# Reading an antibody interface on a carrier domain

The starting design is an antibody Fv that sits against the carrier domain of novobiocin biosynthesis protein H from Streptomyces niveus, with its heavy chain making most of the contacts. Every structure here is computed, and every binding outcome is inferred from those models rather than measured.

Target sequence: GPRTPAEKVLCDIFRDLFDLVEIDVRSNFFEMGGNSILAVDLIQRAQEAGLTLMPRTVIDHPTIEQLAAIATLEE

Starting design: VH: QVQLVQSGAEVKKPGASVKVSCKAFGYIFTISQIHWVRQAPGQGLEWVGWINPEFGITRYAQKFQGRVTMTRDTSISTAYMELSRLRSDDTAVYYCARQPPYNPQVLDSWGQGTMVTVSS VL: DIQMTQSPSSVSASVGDRVTIACQASQYSKKTLNWYQQRPGKAPQLLIYKASTLQSGVPSRFSGSGSGTDFTLTINSLQPEDFATYYCQQNNGISSTFGGGTKLEIK

Predicted complex (target, then binder):
Amino acid sequence: GPRTPAEKVLCDIFRDLFDLVEIDVRSNFFEMGGNSILAVDLIQRAQEAGLTLMPRTVIDHPTIEQLAAIATLEE
Amino acid sequence: QVQLVQSGAEVKKPGASVKVSCKAFGYIFTISQIHWVRQAPGQGLEWVGWINPEFGITRYAQKFQGRVTMTRDTSISTAYMELSRLRSDDTAVYYCARQPPYNPQVLDSWGQGTMVTVSS
Amino acid sequence: DIQMTQSPSSVSASVGDRVTIACQASQYSKKTLNWYQQRPGKAPQLLIYKASTLQSGVPSRFSGSGSGTDFTLTINSLQPEDFATYYCQQNNGISSTFGGGTKLEIK
């Protein structure tokens, strides 16, 4: 499960985007059926929750665990 | 206006492989996943897997893991499904279907189907 | 994988009848259930998504309902063109699963 506030926020966003009850922080956004359109939605929702993510970051680091680590560094 | 056009019927012997194509029209090919679903004669729909054309990422139903390979050629907006070591119970119509990018849980457009017959 | 149980496997009804088809998922989920119609010799077509939203062009006599593990498709005032097989479908983010289908035969 999520271990940090950033991981918790991203888990909530992923569950909502994919209509899931449970999510693994190691799950890959694109292997779950994510795409470039949903990536924009992810970035917008993350920004609303105080996490700054770039489109390239989602492509290069597609798991919640990876995104949470990078979003913290970019602030 | 979305259209998926599949390759023609195939007759194969057990142990052979078959490769079915699915050419997409009327939308941006790379942003929508392509699913493959088969239907044996008189039977229901069975999900085979999907491919994300942008990145080539695939998921296969456990039953087909090790025997199916899904690929694509983005330059001609075409997805492919190859099934190897064919058995008679692989006889089915194979459909491709589009998962739209804004509603990722649905299959909103389907190809006409490709009959694959496996017989000795 | 999620398993989907669809009932009945077949039903015979007359034009004008109300028909209800059930679909049950093996796991509780907030996931939306989709319904597809397949006419004889044709590819399936999306009928209802997110349990209750009609796809564009689908007549209002079709409706869907349900949540959690139990979902229904209802056809009010059955028409001759509704002779088809109906499938439910659910996606768990990794894989997709179809119900076994319900064949609707017009008496």
């Amino acid at each position: 499960g999520p271990r940090t506030p950033a991981e918790k926020v991203l888990c909530d966003i992923f569950r909502d985007l994919f209509d899931l009850v449970e999510i693994d922080v190691r799950s890959n956004f694109f292997e779950m059926g994510g795409n470039s359109i949903l990536a924009v939605d992810l970035i917008q929702r993350a920004q609303e929750a105080g996490l700054t993510l770039m489109p390239r970051t989602v492509i290069d680091h597609p798991t919640i665990e990876q995104l949470a680590a990078i979003a913290t560094l970019e602030e | 206006q979305v259209q998926l056009v599949q390759s023609g019927a195939e007759v194969k012997k057990p142990g052979a492989s078959v490769k079915v194509s699915c050419k997409a029209f009327g939308y941006i090919f790379t942003i929508s996943q392509i699913h493959w679903v088969r239907q044996a004669p008189g039977q229901g729909l069975e999900w085979v897997g999907w491919i994300n054309p942008e990145f080539g990422i695939t998921r296969y139903a456990q039953k087909f893991q090790g025997r199916v390979t899904m690929t694509r050629d983005t330059s001609i907006s075409t997805a492919y499904m190859e099934l190897s070591r064919l058995r008679s119970d692989d006889t089915a119509v194979y459909y491709c279907a589009r998962q739209p990018p804004y509603n990722p849980q649905v299959l909103d457009s389907w190809g006409q189907g490709t009959m694959v017959t496996v017989s000795s | 994988d999620i398993q989907m149980t669809q009932s009945p496997s077949s039903v015979s009804a007359s034009v004008g009848d109300r028909v209800t088809i059930a679909c049950q998922a093996s796991q509780y989920s907030k996931k939306t259930l989709n319904w597809y119609q397949q006419r004889p010799g044709k590819a399936p077509q999306l009928l209802i998504y997110k349990a209750s939203t009609l796809q564009s062009g689908v007549p209002s006599r079709f409706s869907g309902s349900g949540s959690g593990t139990d979902f229904t498709l209802t056809i009010n005032s059955l028409q001759p063109e509704d002779f088809a097989t109906y499938y439910c479908q659910q996606n768990n983010g990794i894989s997709s699963t179809f119900g076994g289908g319900t064949k609707l035969e017009i008496k």

Antibody residues carry H: for the heavy chain or L: for the light chain, and unprefixed residues belong to the target. Numbering runs sequentially along each chain and follows no antibody scheme.

In the CDR-H2 loop, H:Phe55 rests against Phe30 and Ile59, H:Ile57 against Phe30 and Glu31, and H:Trp50 against Glu31, which also forms a salt bridge with H:Arg59. H:Asn52 hydrogen-bonds to the Gly34 backbone, and H:Glu54 to Ser36.

From CDR-H1, H:Ile31 meets Ile37 and H:Gln33 meets Gly33. In CDR-H3, H:Pro101 touches Ile37 and hydrogen-bonds through its backbone to Asn35, while H:Pro104 lies against Leu38. On the light chain, L:Lys30 and L:Lys31 contact Val21 and Leu20, respectively.

## CDR-H2 and its neighbours

What happens when H:Ile57Tyr is paired with L:Gly93Pro in CDR-L3?

Prediction: The mutant is more likely to bind than the starting design, by the model. The larger tyrosine keeps Phe30 and Glu31 and also reaches Asn28. Proline settles against Met32, which glycine only grazed, although the H:Arg59 salt bridge is lost. Neither swap can take sole credit, and both carry forward into the baseline, the best design so far.

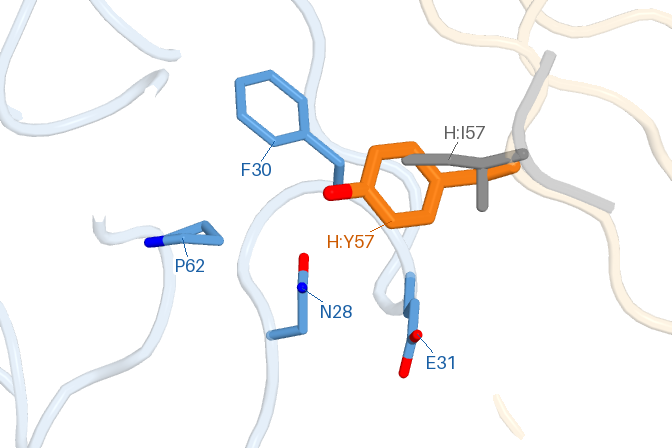
H:Ile57Tyr near Asn28, Phe30, Glu31 and Pro62, with the old side chain gray, the new one orange and target residues blue. In every panel, a dashed line is a polar contact in that particular model; the discussion ignores those that don't recur across predictions.

How does H:Gln33Trp fare in CDR-H1?

Prediction: Binding is expected to weaken. Tryptophan retains the Gly33 contact, adds Glu31 and Met32, and hydrogen-bonds to the Gly34 backbone, while CDR-H2 gains hydrogen bonds too. These richer contacts do not explain the decline, and the baseline keeps its glutamine.

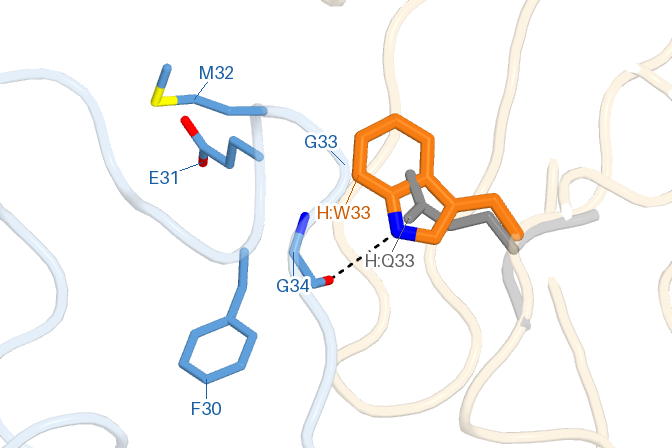
H:Gln33Trp beside the target stretch from Phe30 to Gly34.

What does H:Trp50Arg do next to the acidic Glu31?

Prediction: The modelled chance of binding stays about the same. Tryptophan's packing against Glu31 and Gly33 gives way to a hydrogen bond with the Glu31 backbone. H:Gln33 and H:Asn52 bond to the Phe30 backbone, and the H:Arg59 salt bridge returns. Polar gains may simply offset lost packing, and the swap is not kept.

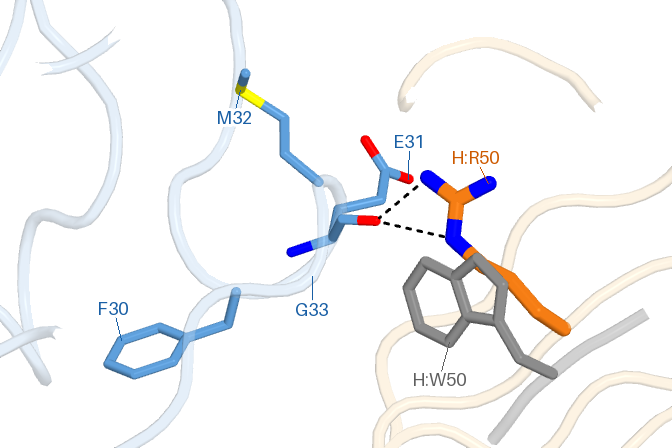
H:Trp50Arg with Phe30, Glu31, Met32 and Gly33.

## CDR-L3 and the surface around Met32

What follows from L:Pro93Arg?

Prediction: This swap is predicted to strengthen binding. Where proline touched Met32, arginine extends to Phe18, Gly33 and Leu38. H:Tyr102 also gains contact with Leu38, while H:Gln33 leaves Gly33. No salt bridge appears, so the benefit may come from how arginine's long chain and flat guanidinium tip fit this largely nonpolar patch. The baseline now carries H:Tyr57 and L:Arg93.

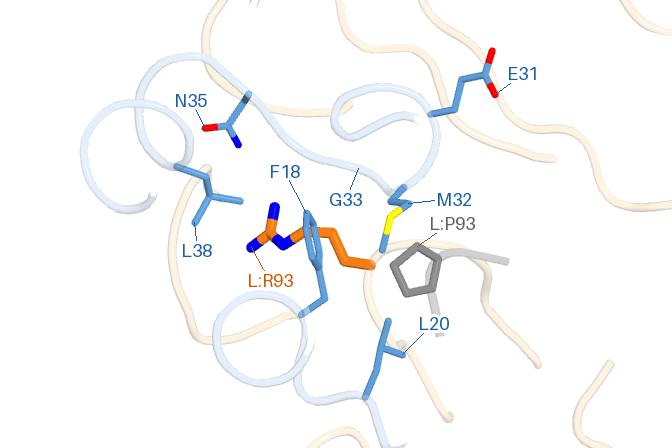
L:Pro93Arg among target residues including Phe18, Met32, Gly33 and Leu38.

How does L:Arg93Lys, which keeps the positive charge, compare?

Prediction: By the model, binding becomes far less likely. Lysine gives up Phe18, Gly33 and Leu38 and only brushes Met32. Despite new contacts elsewhere, H:Pro101 loses its bond to Asn35, and H:Tyr102 leaves Ile37 and Leu38. Charge alone appears insufficient, so arginine stays.

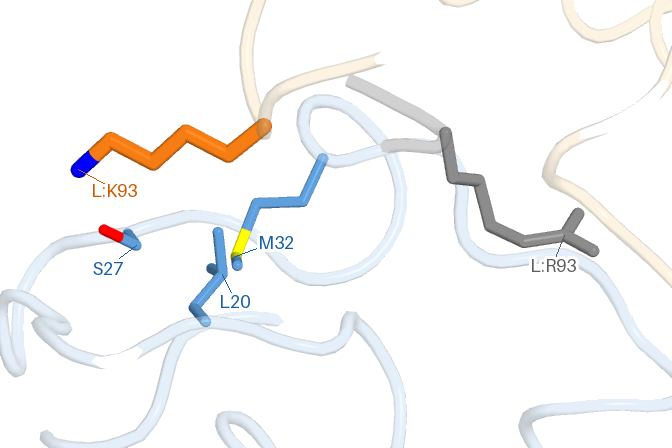
L:Arg93Lys near Leu20, Ser27 and Met32, with the old binder laid onto the new pose.

One position along, what is the effect of L:Ile94Val?

Prediction: Computed binding is essentially unchanged. Isoleucine touches Leu20 and Met32, whereas the shorter valine reaches only Met32. The Leu20 contact therefore looks dispensable here, though the baseline retains isoleucine.

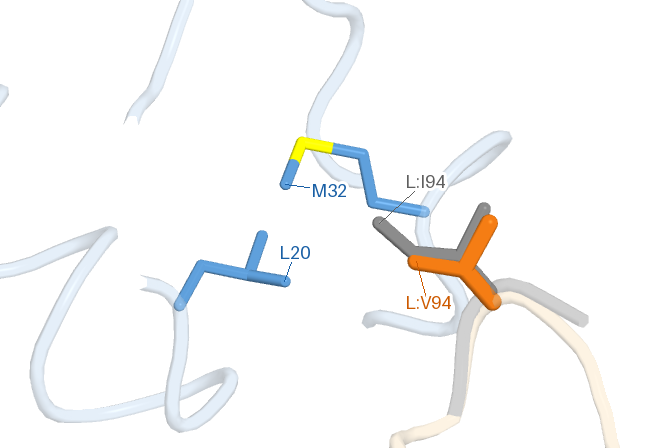
L:Ile94Val beside Leu20 and Met32.

What if L:Arg93Leu offers the patch a purely hydrophobic side chain?

Prediction: The model rates this mutant less likely to bind. Leucine holds Phe18 but misses Gly33 and Leu38. The H:Pro101 bond to Asn35 and the H:Tyr102 contact with Leu38 also disappear, suggesting that arginine helps seat CDR-H3. The swap is set aside.

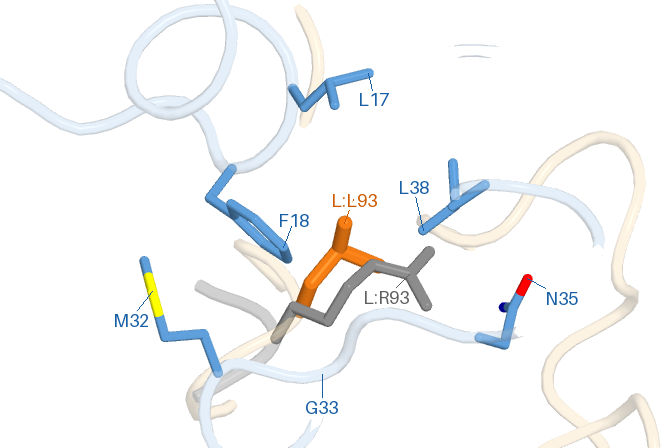
L:Arg93Leu with nearby Phe18, Gly33, Asn35 and Leu38.

How does the loop respond to L:Ile94Pro?

Prediction: Weaker binding is expected. Proline loses Leu20 and Met32 and merely skims Glu31, while neighbouring L:Arg93 lets go of Gly33 and Leu38. Its constrained backbone may reshape the loop, and a regained H:Arg59 salt bridge does not compensate. Isoleucine remains.

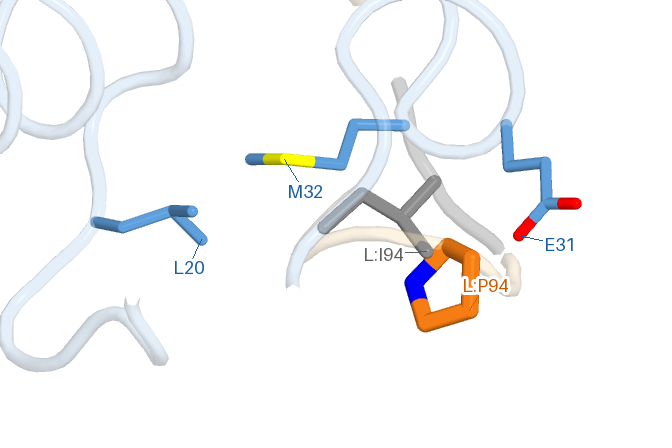
L:Ile94Pro near Leu20, Glu31 and Met32.

## Loops across both chains

What comes of combining H:Ile31Leu with L:Arg93Phe?

Prediction: Together they are predicted to weaken binding. H:Leu31 trades the Ile37 contact for a faint approach to Asn35 and Ser36. Of arginine's partners, phenylalanine keeps only Phe18, and CDR-H3 loses the same contacts as with L:Arg93Leu. That resemblance points toward the light-chain swap, but either could contribute. Neither is kept.

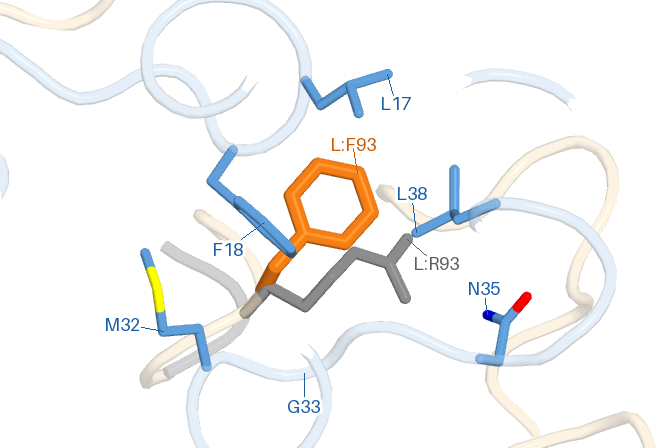
L:Arg93Phe among target residues including Phe18, Gly33 and Leu38.

Where do H:Tyr57Glu and L:Ile94Pro leave the design?

Prediction: It is much less likely to bind, by the model. The original residues cover Phe30, Glu31, Leu20 and Met32, but this mutant cannot be placed reliably, so its contacts are unknown. Glutamate near Glu31 might add repulsion to the cost already seen for this proline. The baseline stands.

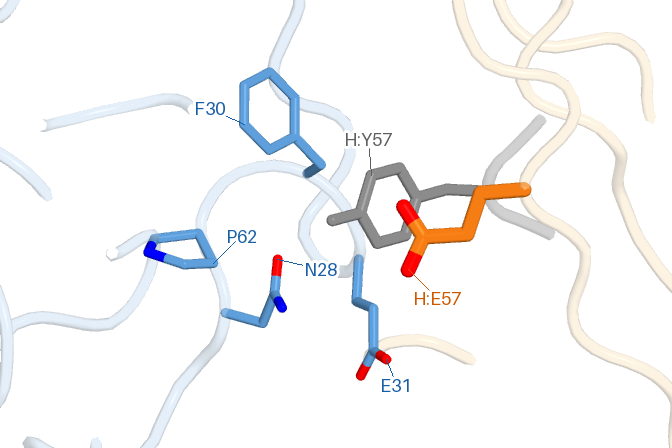
H:Tyr57Glu with Asn28, Phe30, Glu31 and Pro62.

What about H:Phe55His together with H:Pro101Arg?

Prediction: Modelled binding weakens sharply, and the pair is dropped. In the baseline, phenylalanine lies against Phe30 and Ile59, and proline engages Asn35 and Ile37. The mutant has no trustworthy arrangement to compare. Histidine is more polar and arginine bulkier and more flexible, so either could plausibly disturb these contacts.

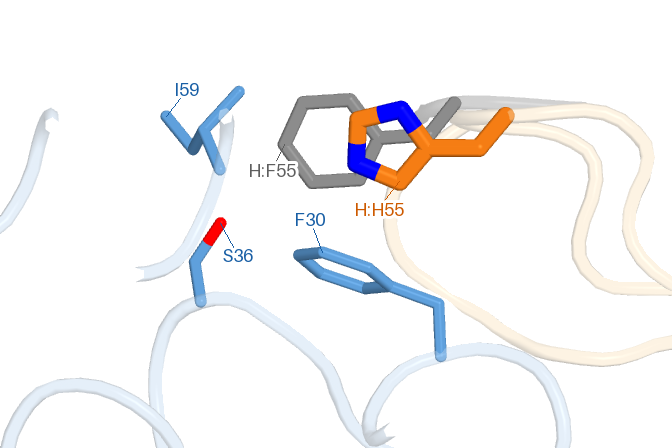
H:Phe55His near Phe30, Ser36 and Ile59.

How do two smaller side chains, from L:Lys31Ser and L:Arg93Gly, perform?

Prediction: The computed likelihood of binding falls. Serine loses the hydrogen bond that the lysine backbone made to Asp19. Glycine has no side chain to reach Phe18 or Leu38 and makes only glancing contacts, while H:Tyr102 also leaves Leu38. The two effects cannot be separated, and neither swap carries forward.

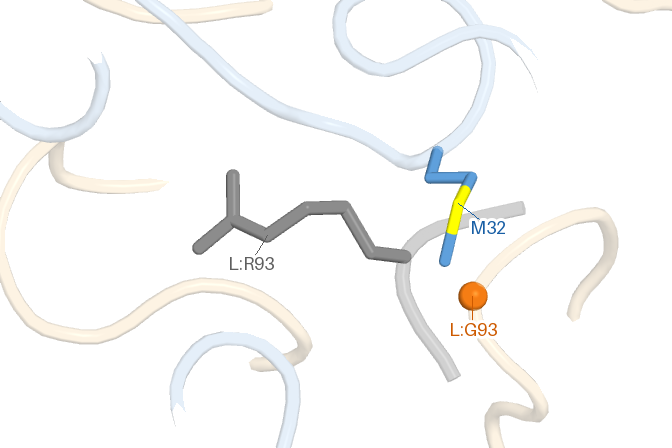
L:Arg93Gly beside Met32, with the old binder overlaid on the new pose.

What results from H:Tyr57Leu plus L:Arg93Pro?

Prediction: A large weakening of binding is predicted. Leucine keeps Phe30 but loses Glu31. Proline contacts Leu20 and Met32 instead of arginine's patch, and H:Tyr102 parts from Leu38. Proline already ranks below arginine here, and the size of the drop hints that leucine adds a cost. The baseline is unchanged.

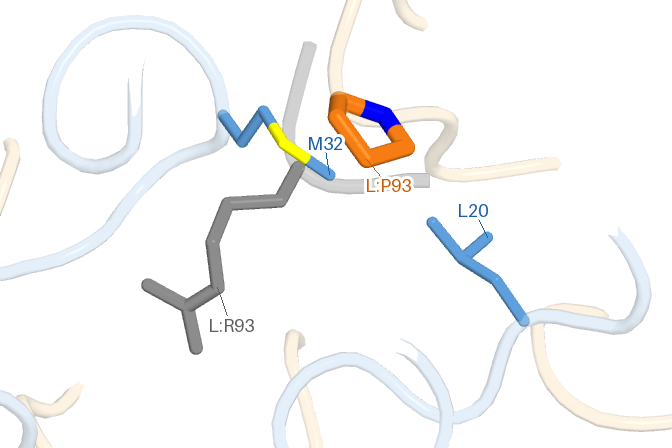
L:Arg93Pro near Leu20 and Met32, with the old binder superimposed on the new pose.

And if L:Arg93Pro comes with L:Ile94Asp?

Prediction: The model finds binding far less likely. Proline again exchanges arginine's partners for Leu20 and Met32, while aspartate makes no lasting contact. A carboxylate probably suits that hydrophobic pair poorly, though its effect is not isolated. New contacts from H:Pro104 to Leu38 and L:Tyr28 to Val21 do not make up the difference, and both swaps are discarded.

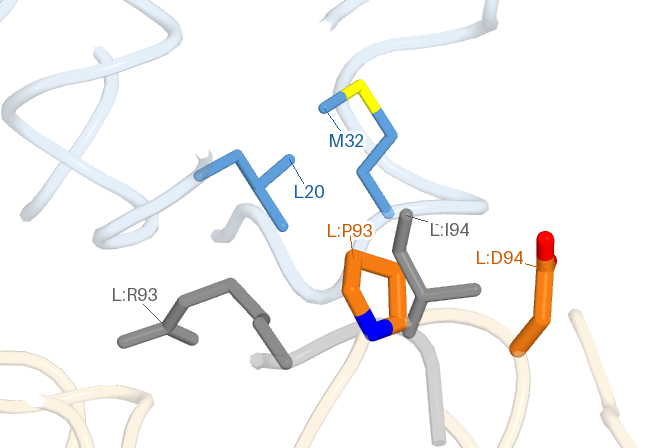
L:Arg93Pro and L:Ile94Asp beside Leu20 and Met32, with the old binder laid onto the new pose.

## CDR-H3 and the helix around Leu38

What does H:Asn103Tyr change?

Prediction: This mutant is more likely to bind, by the model. Asparagine has no consistent target contact, whereas tyrosine lies against Leu17 and Leu38 and hydrogen-bonds to the Leu17 backbone. Its ring and hydroxyl seem well matched to hydrophobic side chains beside an accessible backbone. Although H:Ile31 loses Ile37, H:Tyr103 joins the baseline.

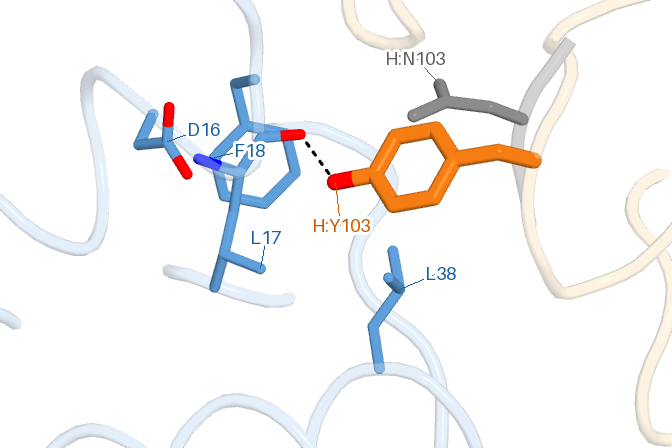
H:Asn103Tyr with Asp16, Leu17, Phe18 and Leu38.

How does this baseline respond to H:Tyr57Ala and H:Pro101Lys?

Prediction: Binding is expected to be much weaker, and neither swap is retained. The model cannot settle on a dependable placement, leaving the new contacts unknown. Alanine removes the ring that met Phe30 and Glu31, and lysine may loosen the backbone beside Asn35 and Ile37. Either could be responsible.

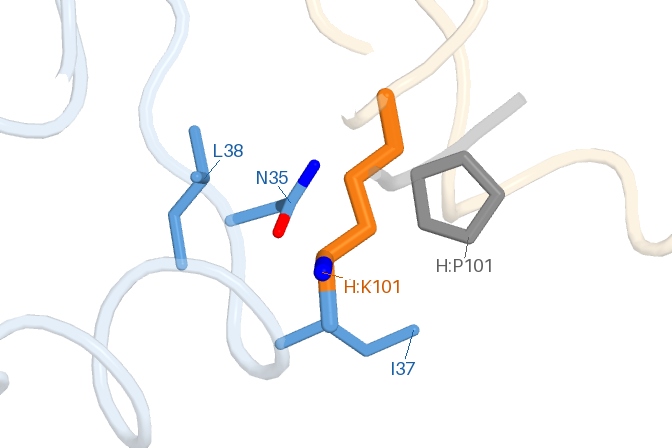
H:Pro101Lys near Asn35, Ile37 and Leu38.

## The whole interface

The best design in the series differs from the start by H:Ile57Tyr, H:Asn103Tyr and L:Gly93Arg. The model rates it far more likely to bind than the start, with moderate confidence in the interface.

Final design: VH: QVQLVQSGAEVKKPGASVKVSCKAFGYIFTISQIHWVRQAPGQGLEWVGWINPEFGYTRYAQKFQGRVTMTRDTSISTAYMELSRLRSDDTAVYYCARQPPYYPQVLDSWGQGTMVTVSS VL: DIQMTQSPSSVSASVGDRVTIACQASQYSKKTLNWYQQRPGKAPQLLIYKASTLQSGVPSRFSGSGSGTDFTLTINSLQPEDFATYYCQQNNRISSTFGGGTKLEIK

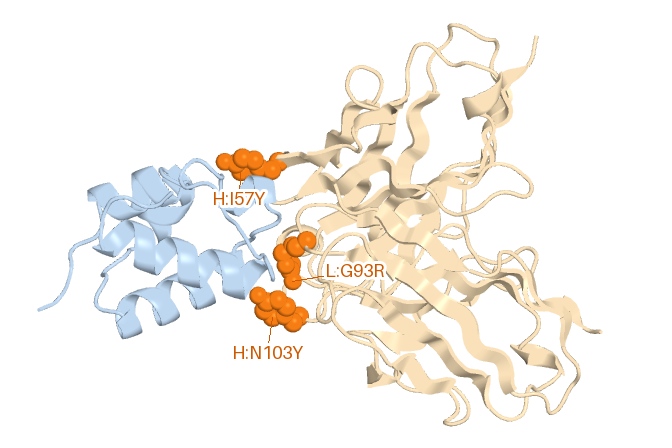
The final complex, with the target pale blue, the binder pale orange and side chains that differ from the start as orange spheres.

## What this target wants from a binder

The predictions favor covering the hydrophobic surface of Leu17, Phe18 and Leu38 from both chains. Single swaps support L:Arg93, apparently for its reach and shape, and H:Tyr103, which combines aromatic packing with a hydrogen bond. Beside them, H:Tyr102 meets Ile37 and Leu38 and bonds to Asp41. At L:94, a branched hydrophobic residue, isoleucine or valine, suits Met32.

The favored design also keeps aromatic H:Phe55 and H:Tyr57 against Phe30, and H:Pro101 against Asn35 and Ile37, although evidence for these comes only from paired swaps. H:Asn52 and H:Glu54 supply hydrogen bonds whose importance is untested.

The predictions argue against replacing L:Arg93, even with lysine, and against proline at L:94 or tryptophan at H:33. Less certainly, they disfavor acidic residues at H:57 and L:94 and long basic residues at H:101. Added contacts alone do not ensure stronger predicted binding.